Q: The target is the carrier domain of chalcone synthase cfoA from Aspergillus candidus: DLIEALVMAETVSACTIDAGPESESNTDWLRRHFDQPFSFLGLSSMAGVVLRDRLAGLTGLDDLPNTLVFDYSTPAAVSTYLHGRL

The starting design is a 94-residue minibinder: PSEKERLIANIMAEIRAVAYSGDGEEEALRRAKRIFDKVLKIARENRGDSAFVSELALQTVVSHNNMVARKGIDEKRAEELYAELVHGLMKIHQ

Folding the sequences together gives this model.
């Protein structure tokens, strides 16, 4: 599923930035925890806004709420939401 | 490792080579563009294997984001190139 892959990639990148740039192997870990809250995954509030901005740019949905990761608090929920918009 | 696993590993290695090069921003982005064109070609040739295309997309984007962060590339310029890749992948993916 390409949408899930993109959400996963951006989430890994955002959490890697918060946890350090060398957490490259976390895609398997995130895959196992795709239904967990972004706070559990280590995503800061600022990184959540950046994640929303990147997903808006990627999907062309420039009306995504700035609160996206709070409204849809897991990568799975964000992916489901994006599937509904695309 | 399978042929498809090697294709992904090679893409990741190519992006890593850019990340650790002495290239300036312009050259790094030109090299990344060529790598993305290769990724799109691989995805088109393998469009029936959605699991592979999804994994290729995942690892390419993660590697690219790491390269951008490491080299300090302007985020807007990196995003423009990255969006071209994603749009191309979305057209291929069904």
């Amino acid at each position: 599923d390409l949408i899930e892959a993109l959400v996963m990639a951006e989430t890994v990148s955002a959490c890697t930035i918060d946890a350090g740039p060398e957490s490259e192997s976390n895609t398997d870990w995130l895959r196992r925890h795709f239904d967990q809250p972004f706070s559990f995954l280590g995503l800061s509030s600022m990184a959540g806004v950046v994640l929303r901005d990147r997903l808006a740019g990627l999907t062309g949905l420039d009306d995504l709420p700035n609160t996206l990761v709070f409204d849809y608090s897991t990568p799975a929920a964000v992916s489901t939401y994006l599937h509904g918009r695309l | 490792p399978s042929e498809k696993e090697r294709l992904i590993a090679n893409i990741m290695a190519e992006i890593r080579a850019v990340a650790y090069s002495g290239d300036g921003e312009e050259e790094a982005l030109r090299r990344a563009k060529r790598i993305f064109d290769k990724v799109l070609k691989i995805a088109r040739e393998n469009r029936g294997d959605s699991a592979f295309v999804s994994e290729l997309a995942l690892q390419t984007v993660v590697s690219h984001n790491n390269m951008v962060a490491r080299k300090g590339i302007d985020e807007k310029r990196a995003e423009e190139l990255y969006a071209e890749l994603v749009h191309g992948l979305m057209k291929i993916h069904q």

Where do they meet?

A: Binder helices 3 and 4 lie against a mostly helical site. There the target offers nonpolar Leu2, Leu6, Met8, Ala9 and Leu58, along with polar Glu10, Ser13, Thr27, Arg31 and Arg54. All structures and binding outcomes here are computed predictions, not assay measurements.

Q: Binder Glu79, on helix 4, only grazes target Gly57. How does Glu79→Leu stack up against the start?

A: Ahead of it in predicted binding. Leu79 rests against target Leu58, which probably suits a hydrocarbon neighbour better than a carboxylate. Binder Leu89 also picks up target Leu2, while binder Val86 loses target Leu58. This variant becomes the template, the best design so far, on which further substitutions are made.

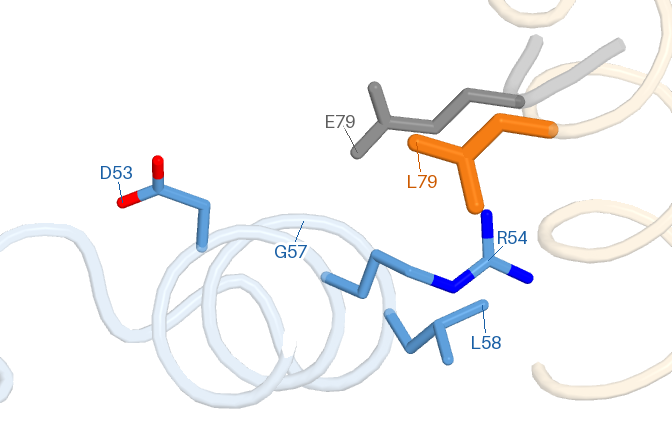
Binder Glu79→Leu near target Arg54, Gly57 and Leu58, with the old side chain gray, the new one orange and target residues blue. Throughout, dashed lines are the polar contacts of just the one model drawn; only those that persist from model to model count as bonds in the text.

Q: Binder Ala9, on helix 1, has no steady target contact, and Val62, on helix 3, touches the target's Ala9. Weaker or stronger with Ala9→Leu/Val62→Ile?

A: Weaker, as modelled. Leu9 makes no lasting contact, Ile62 keeps the same partner, and binder Leu58 loses target Thr27. This pair alone cannot show which substitution is responsible.

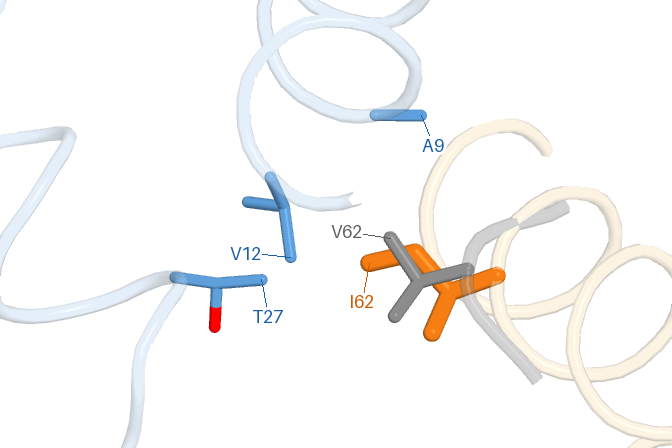
Binder Val62→Ile beside target Ala9, Val12 and Thr27.

Q: On helix 3, binder Asn65 hydrogen-bonds to target Glu10, Ser13 and Arg54; on helix 4, Val86 touches target Leu6. Does Asn65→Lys/Val86→Glu improve affinity?

A: No, predicted affinity drops. Lys65 forms a salt bridge with target Glu10 but sits near positive Arg54, and binder Glu86 approaches that same negative Glu10. Binder Leu79 and Tyr82 both lose target Leu58. Repulsion and lost packing plausibly outweigh the new bridge.

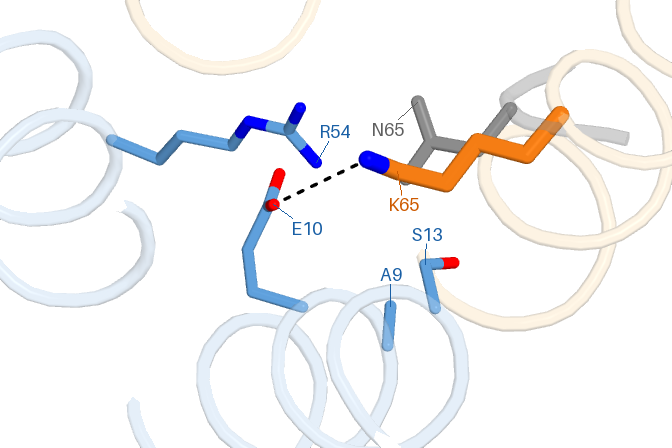
Binder Asn65→Lys among target Glu10, Ser13 and Arg54.

Q: Binder Glu55, on helix 3, forms a salt bridge with target Arg31. Binder Tyr82, on helix 4, touches target Leu6 and Leu58 and hydrogen-bonds to Glu10. How does Glu55→Asn/Tyr82→Ile compare with the template?

A: It comes out ahead in the predictions and becomes the template. Asn55 hydrogen-bonds to target Arg31, and Ile82 leans on target Leu58, while binder Leu79 now also reaches target Arg54. A compact side chain at 82 may let helix 4 settle better, though this variant does not separate the two substitutions.

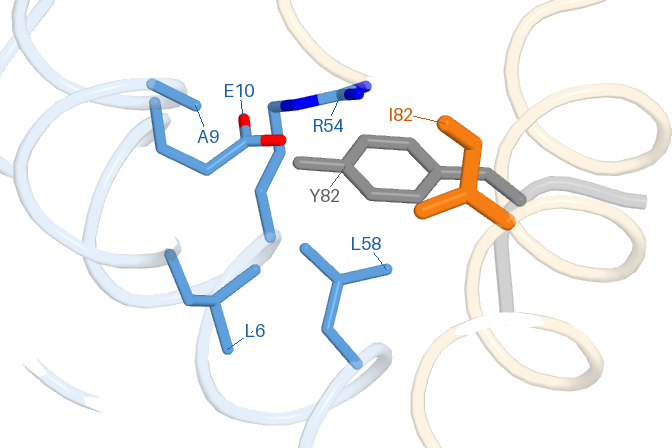
Binder Tyr82→Ile with target Leu6, Glu10 and Leu58.

Q: The binder's own Leu58, on helix 3, nestles against target Ala5, Met8 and Ala9, and its Leu89, on helix 4, meets target Leu2. Weaker or stronger with Leu58→Lys/Leu89→Ala?

A: Far weaker by prediction, with no reliable bound arrangement from which to read contacts. Putting a charge on a nonpolar patch is probably costly, and shortening residue 89 may remove packing too.

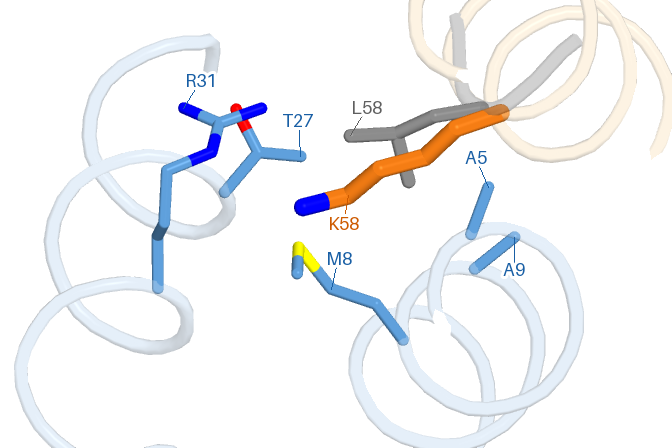
Binder Leu58→Lys laid onto the template's pose, near target Ala5, Met8 and Ala9.

Q: Binder Asn66, on helix 3, has no consistent partner, while Leu79 touches target Arg54 and Leu58. Is affinity improved by Asn66→Tyr/Leu79→Tyr?

A: No, computed affinity falls sharply. Tyr66 reaches target Gly20. Tyr79 trades the leucine's partners for target Gly57, hydrogen-bonding to its backbone, and binder Ala83 loses target Leu58. The ring at 79 may be too bulky to sit as leucine does.

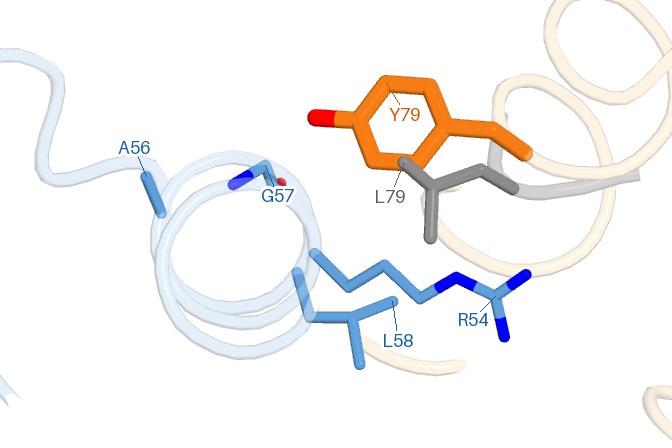
Binder Leu79→Tyr beside target Arg54, Gly57 and Leu58.

Q: From those same two residues, how does Asn66→Lys/Leu79→Tyr stack up?

A: Far behind the template in predicted binding. Lys66 finds no steady partner, while Tyr79 keeps target Arg54 and Leu58 and hydrogen-bonds to Glu10, so the contacts do not explain the loss. Tyr79 is a shared suspect, but both variants also remove binder Asn66.

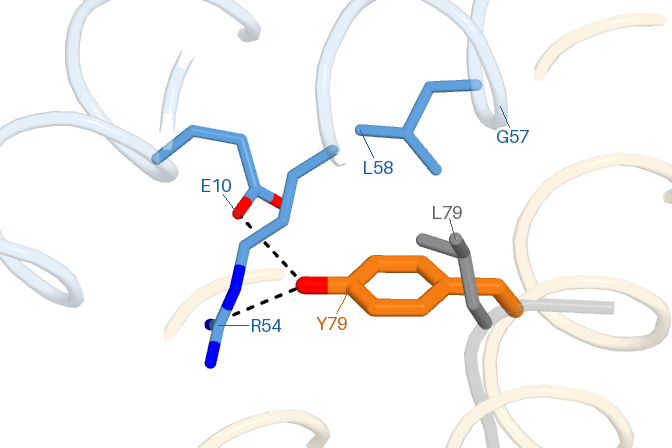
Binder Leu79→Tyr with target Glu10, Arg54 and Leu58.

Q: Binder Ile82 rests on target Leu58. Weaker or stronger with Ile82→Tyr alone?

A: Much weaker, the predictions say. Tyrosine regains its hydrogen bond to target Glu10 and still touches Leu58, but binder Asn65 loses its packing against target Ser13. This reversal supports Ile82 as the useful half of the earlier pair. The large ring may disturb neighbouring contacts by more than its hydrogen bond repays.

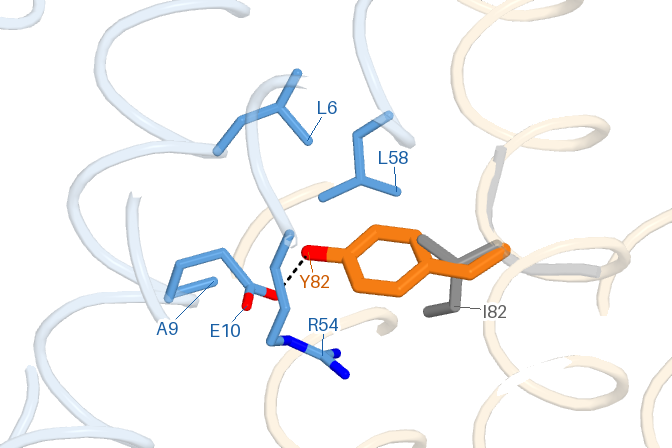
Binder Ile82→Tyr near target Leu6, Glu10 and Leu58.

Q: Binder Glu3, early in helix 1, makes no stable contact with the target. Does Glu3→Pro improve affinity?

A: No, expected affinity is steady, and the template stays. Pro3 has no partner either, although binder Gln59 gains a hydrogen bond to target Thr27. Proline is often tolerated in a helix's first turn, which may apply here.

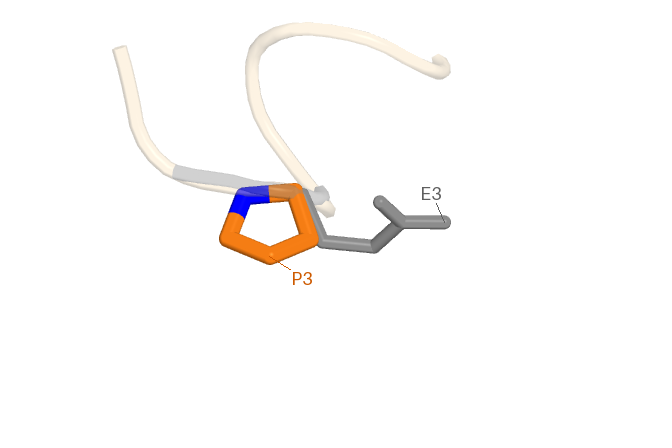
Binder Glu3→Pro, with no target residue close enough to draw.

Q: Binder Asn65 bonds to target Glu10, Ser13 and Arg54, whereas binder Arg70, further along helix 3, has no regular contact. Where does Asn65→His/Arg70→Lys stand against the template?

A: Behind it, as computed. His65 touches all three target residues but hydrogen-bonds only to Glu10. A new salt bridge from binder Glu75 to target Arg54 does not make up the difference. Asparagine's small amide, both donor and acceptor, probably suits this mixed-charge cluster better, though Lys70 cannot be excluded as a cause.

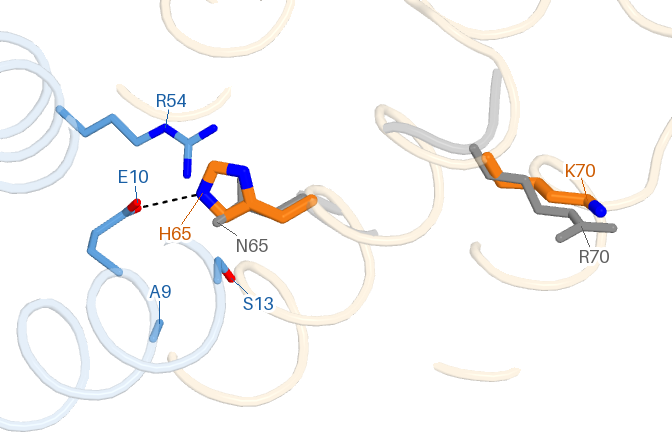
Binder Asn65→His/Arg70→Lys with target Glu10, Ser13 and Arg54.

Q: Binder Gln59, on helix 3, just brushes target Thr27. Weaker or stronger with Gln59→Thr?

A: Neither, by prediction, so glutamine stays. Thr59 has no persistent contact, and binder His93 picks up target Leu2. So marginal a contact at 59 seems to cost little when lost.

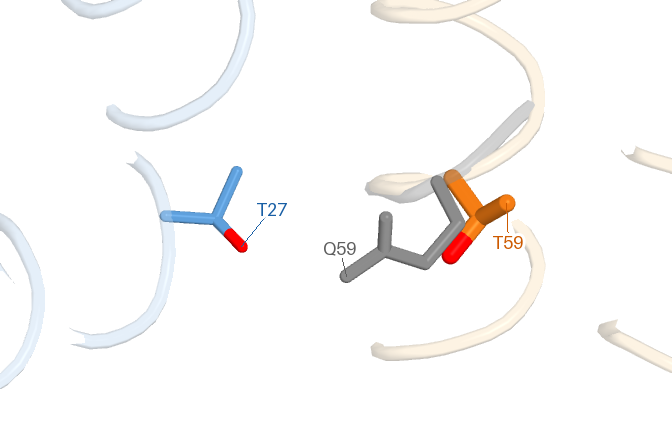
Binder Gln59→Thr near target Thr27.

Q: On binder helix 4, Ala83 touches target Leu58 and Met90 touches target Leu2. Does Ala83→Glu/Met90→Val raise affinity?

A: No, modelled affinity drops. Glu83 lies against target Gly57 and Leu58, Val90 scarcely reaches target Leu2, and binder Leu79 loses target Arg54. Either the charge beside a nonpolar surface or the shorter reach at 90 could account for it.

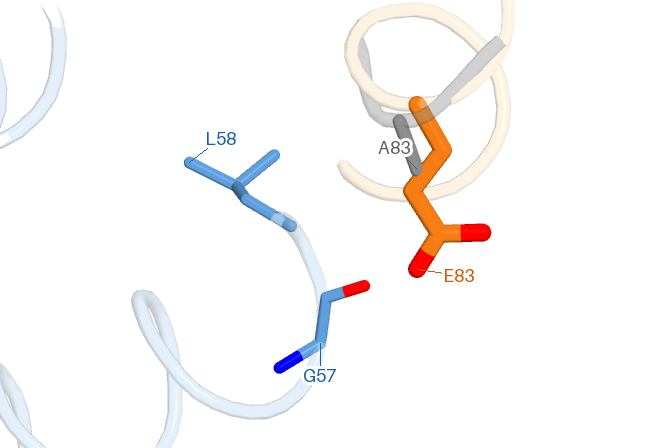
Binder Ala83→Glu beside target Gly57 and Leu58.

Q: Binder Leu58 covers target Ala5, Met8 and Ala9, and binder Val86 meets target Leu6. How does Leu58→Asn/Val86→Leu compare?

A: It falls far behind the template in predicted binding, and no trustworthy placement on the target emerges. Both variants that make binder position 58 polar share this result, suggesting that its hydrophobic packing is central. Each carries a second substitution, however, and a larger residue at 86 might crowd the interface.

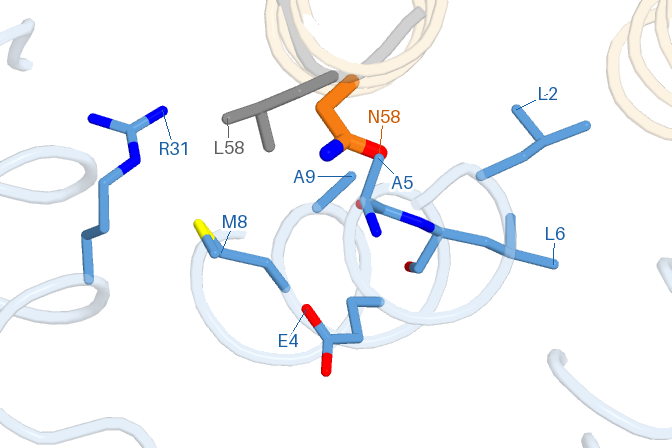
Binder Leu58→Asn laid onto the template's pose, near target Ala5, Met8 and Ala9.

Q: Binder Ser54, on helix 3, hydrogen-bonds to the backbone of target Asp1 and Leu2. Weaker or stronger with Ser54→Ala?

A: Neither, as modelled, and the template is unchanged. Ala54 still touches target Asp1 but makes neither bond. Hydrogen bonds at a chain end, where water can compete, may be worth little.

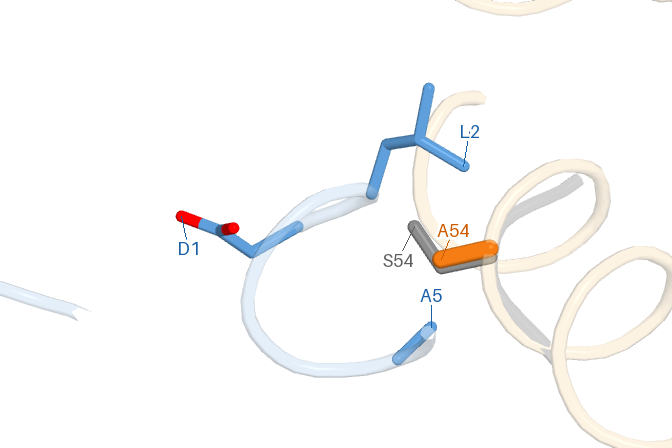
Binder Ser54→Ala with target Asp1, Leu2 and Ala5.

Q: Binder Leu79 sits against target Arg54 and Leu58, while binder His93, at the end of helix 4, has no steady contact in the template. Does Leu79→Met/His93→Gln improve affinity?

A: Yes, predicted affinity improves, and this becomes the template. Met79 spans target Arg54, Gly57 and Leu58, although binder Ala83 loses target Leu58. Gln93 has no steady partner. Methionine's flexible chain may follow this surface more closely, but the gain belongs to the pair.

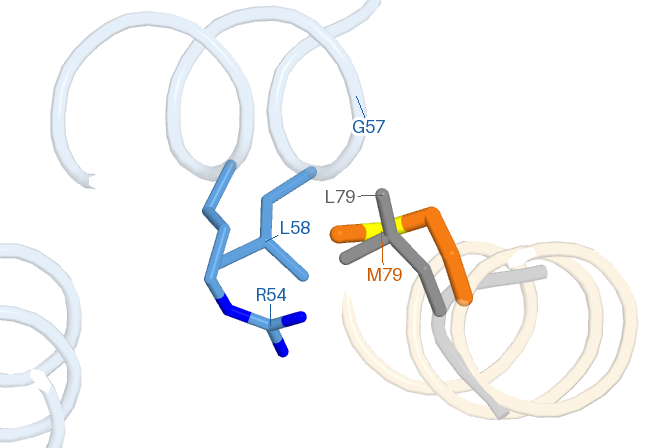
Binder Leu79→Met beside target Arg54, Gly57 and Leu58.

Q: Binder Gln59 still only skims target Thr27. How does Gln59→Glu stack up?

A: Roughly level in computed binding, so it is not kept. Glu59 hydrogen-bonds to target Thr27, perhaps gaining only about what it gives up in contact with water.

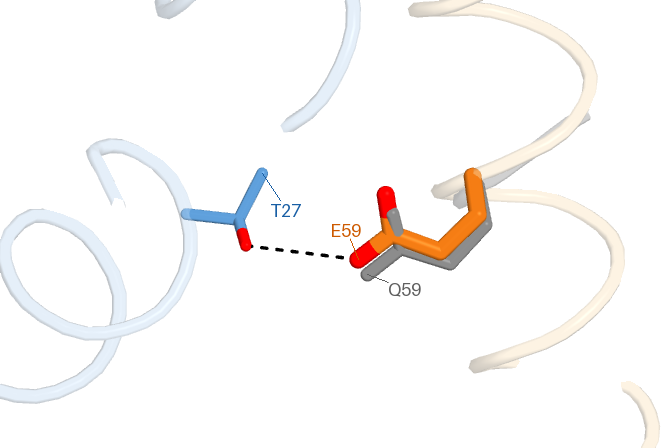
Binder Gln59→Glu near target Thr27.

Q: Binder Val62 touches target Ala9. Weaker or stronger with Val62→Ile by itself?

A: Neither, according to the predictions, and valine stays. Ile62 reaches target Val12 as well as Ala9, with no evident benefit. This hints that the earlier paired loss comes from binder Ala9→Leu, perhaps through the binder's own fold, although the template differs.

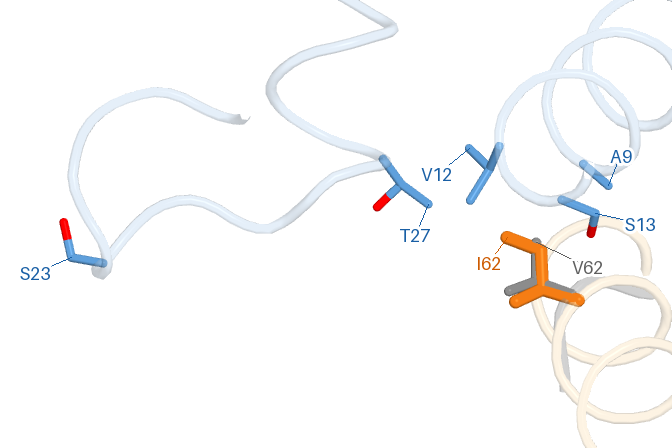
Binder Val62→Ile with target Ala9, Val12 and Ser13.

Q: Which design is best overall?

A: The one carrying Glu55→Asn/Glu79→Met/Tyr82→Ile/His93→Gln, which has a confidently modelled interface and is predicted to bind far better than the start. Its sequence is: PSEKERLIANIMAEIRAVAYSGDGEEEALRRAKRIFDKVLKIARENRGDSAFVSNLALQTVVSHNNMVARKGIDEKRAMELIAELVHGLMKIQQ

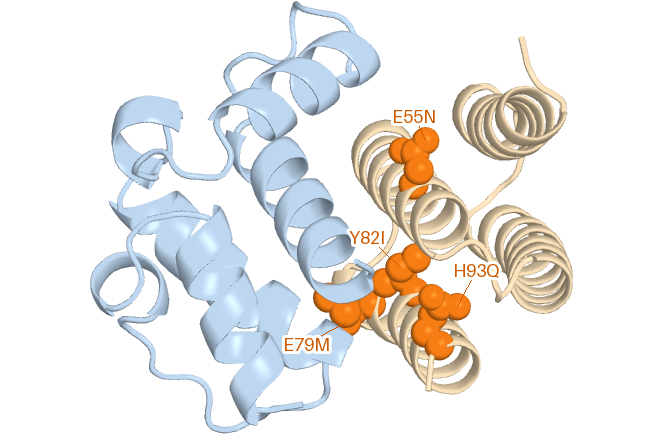
The whole final complex, with the target pale blue, the binder pale orange and side chains that differ from the start as orange spheres.

Q: What does this target want from a binder?

A: The predictions favor two helices presenting medium-sized nonpolar side chains. On helix 3, binder Leu58 covers target Met8, Ala9 and Thr27, with binder Val61 and Val62 also on target Ala9. On helix 4, Met79, Ile82 and Val86 gather around target Leu58, and binder Leu89 and Met90 cover target Leu2. Single substitutions give the clearest evidence: leucine over glutamate at 79, and isoleucine over tyrosine at 82.

Among polar contacts, they favor keeping binder Asn65 bonded to target Glu10, Ser13 and Arg54. Binder Asn55 meets target Arg31, with no benefit of its own established. Binder positions 3, 54, 59 and 62 tolerate the single substitutions tried.

The predictions argue against tyrosine at 82 and probably at 79. With the caution that paired substitutions require, they also disfavor polar residues at binder 58, lysine or histidine at 65, glutamate at 83 or 86, and shorter side chains at 89 or 90. On this surface, a close nonpolar fit is generally predicted to count for more than an added hydrogen bond.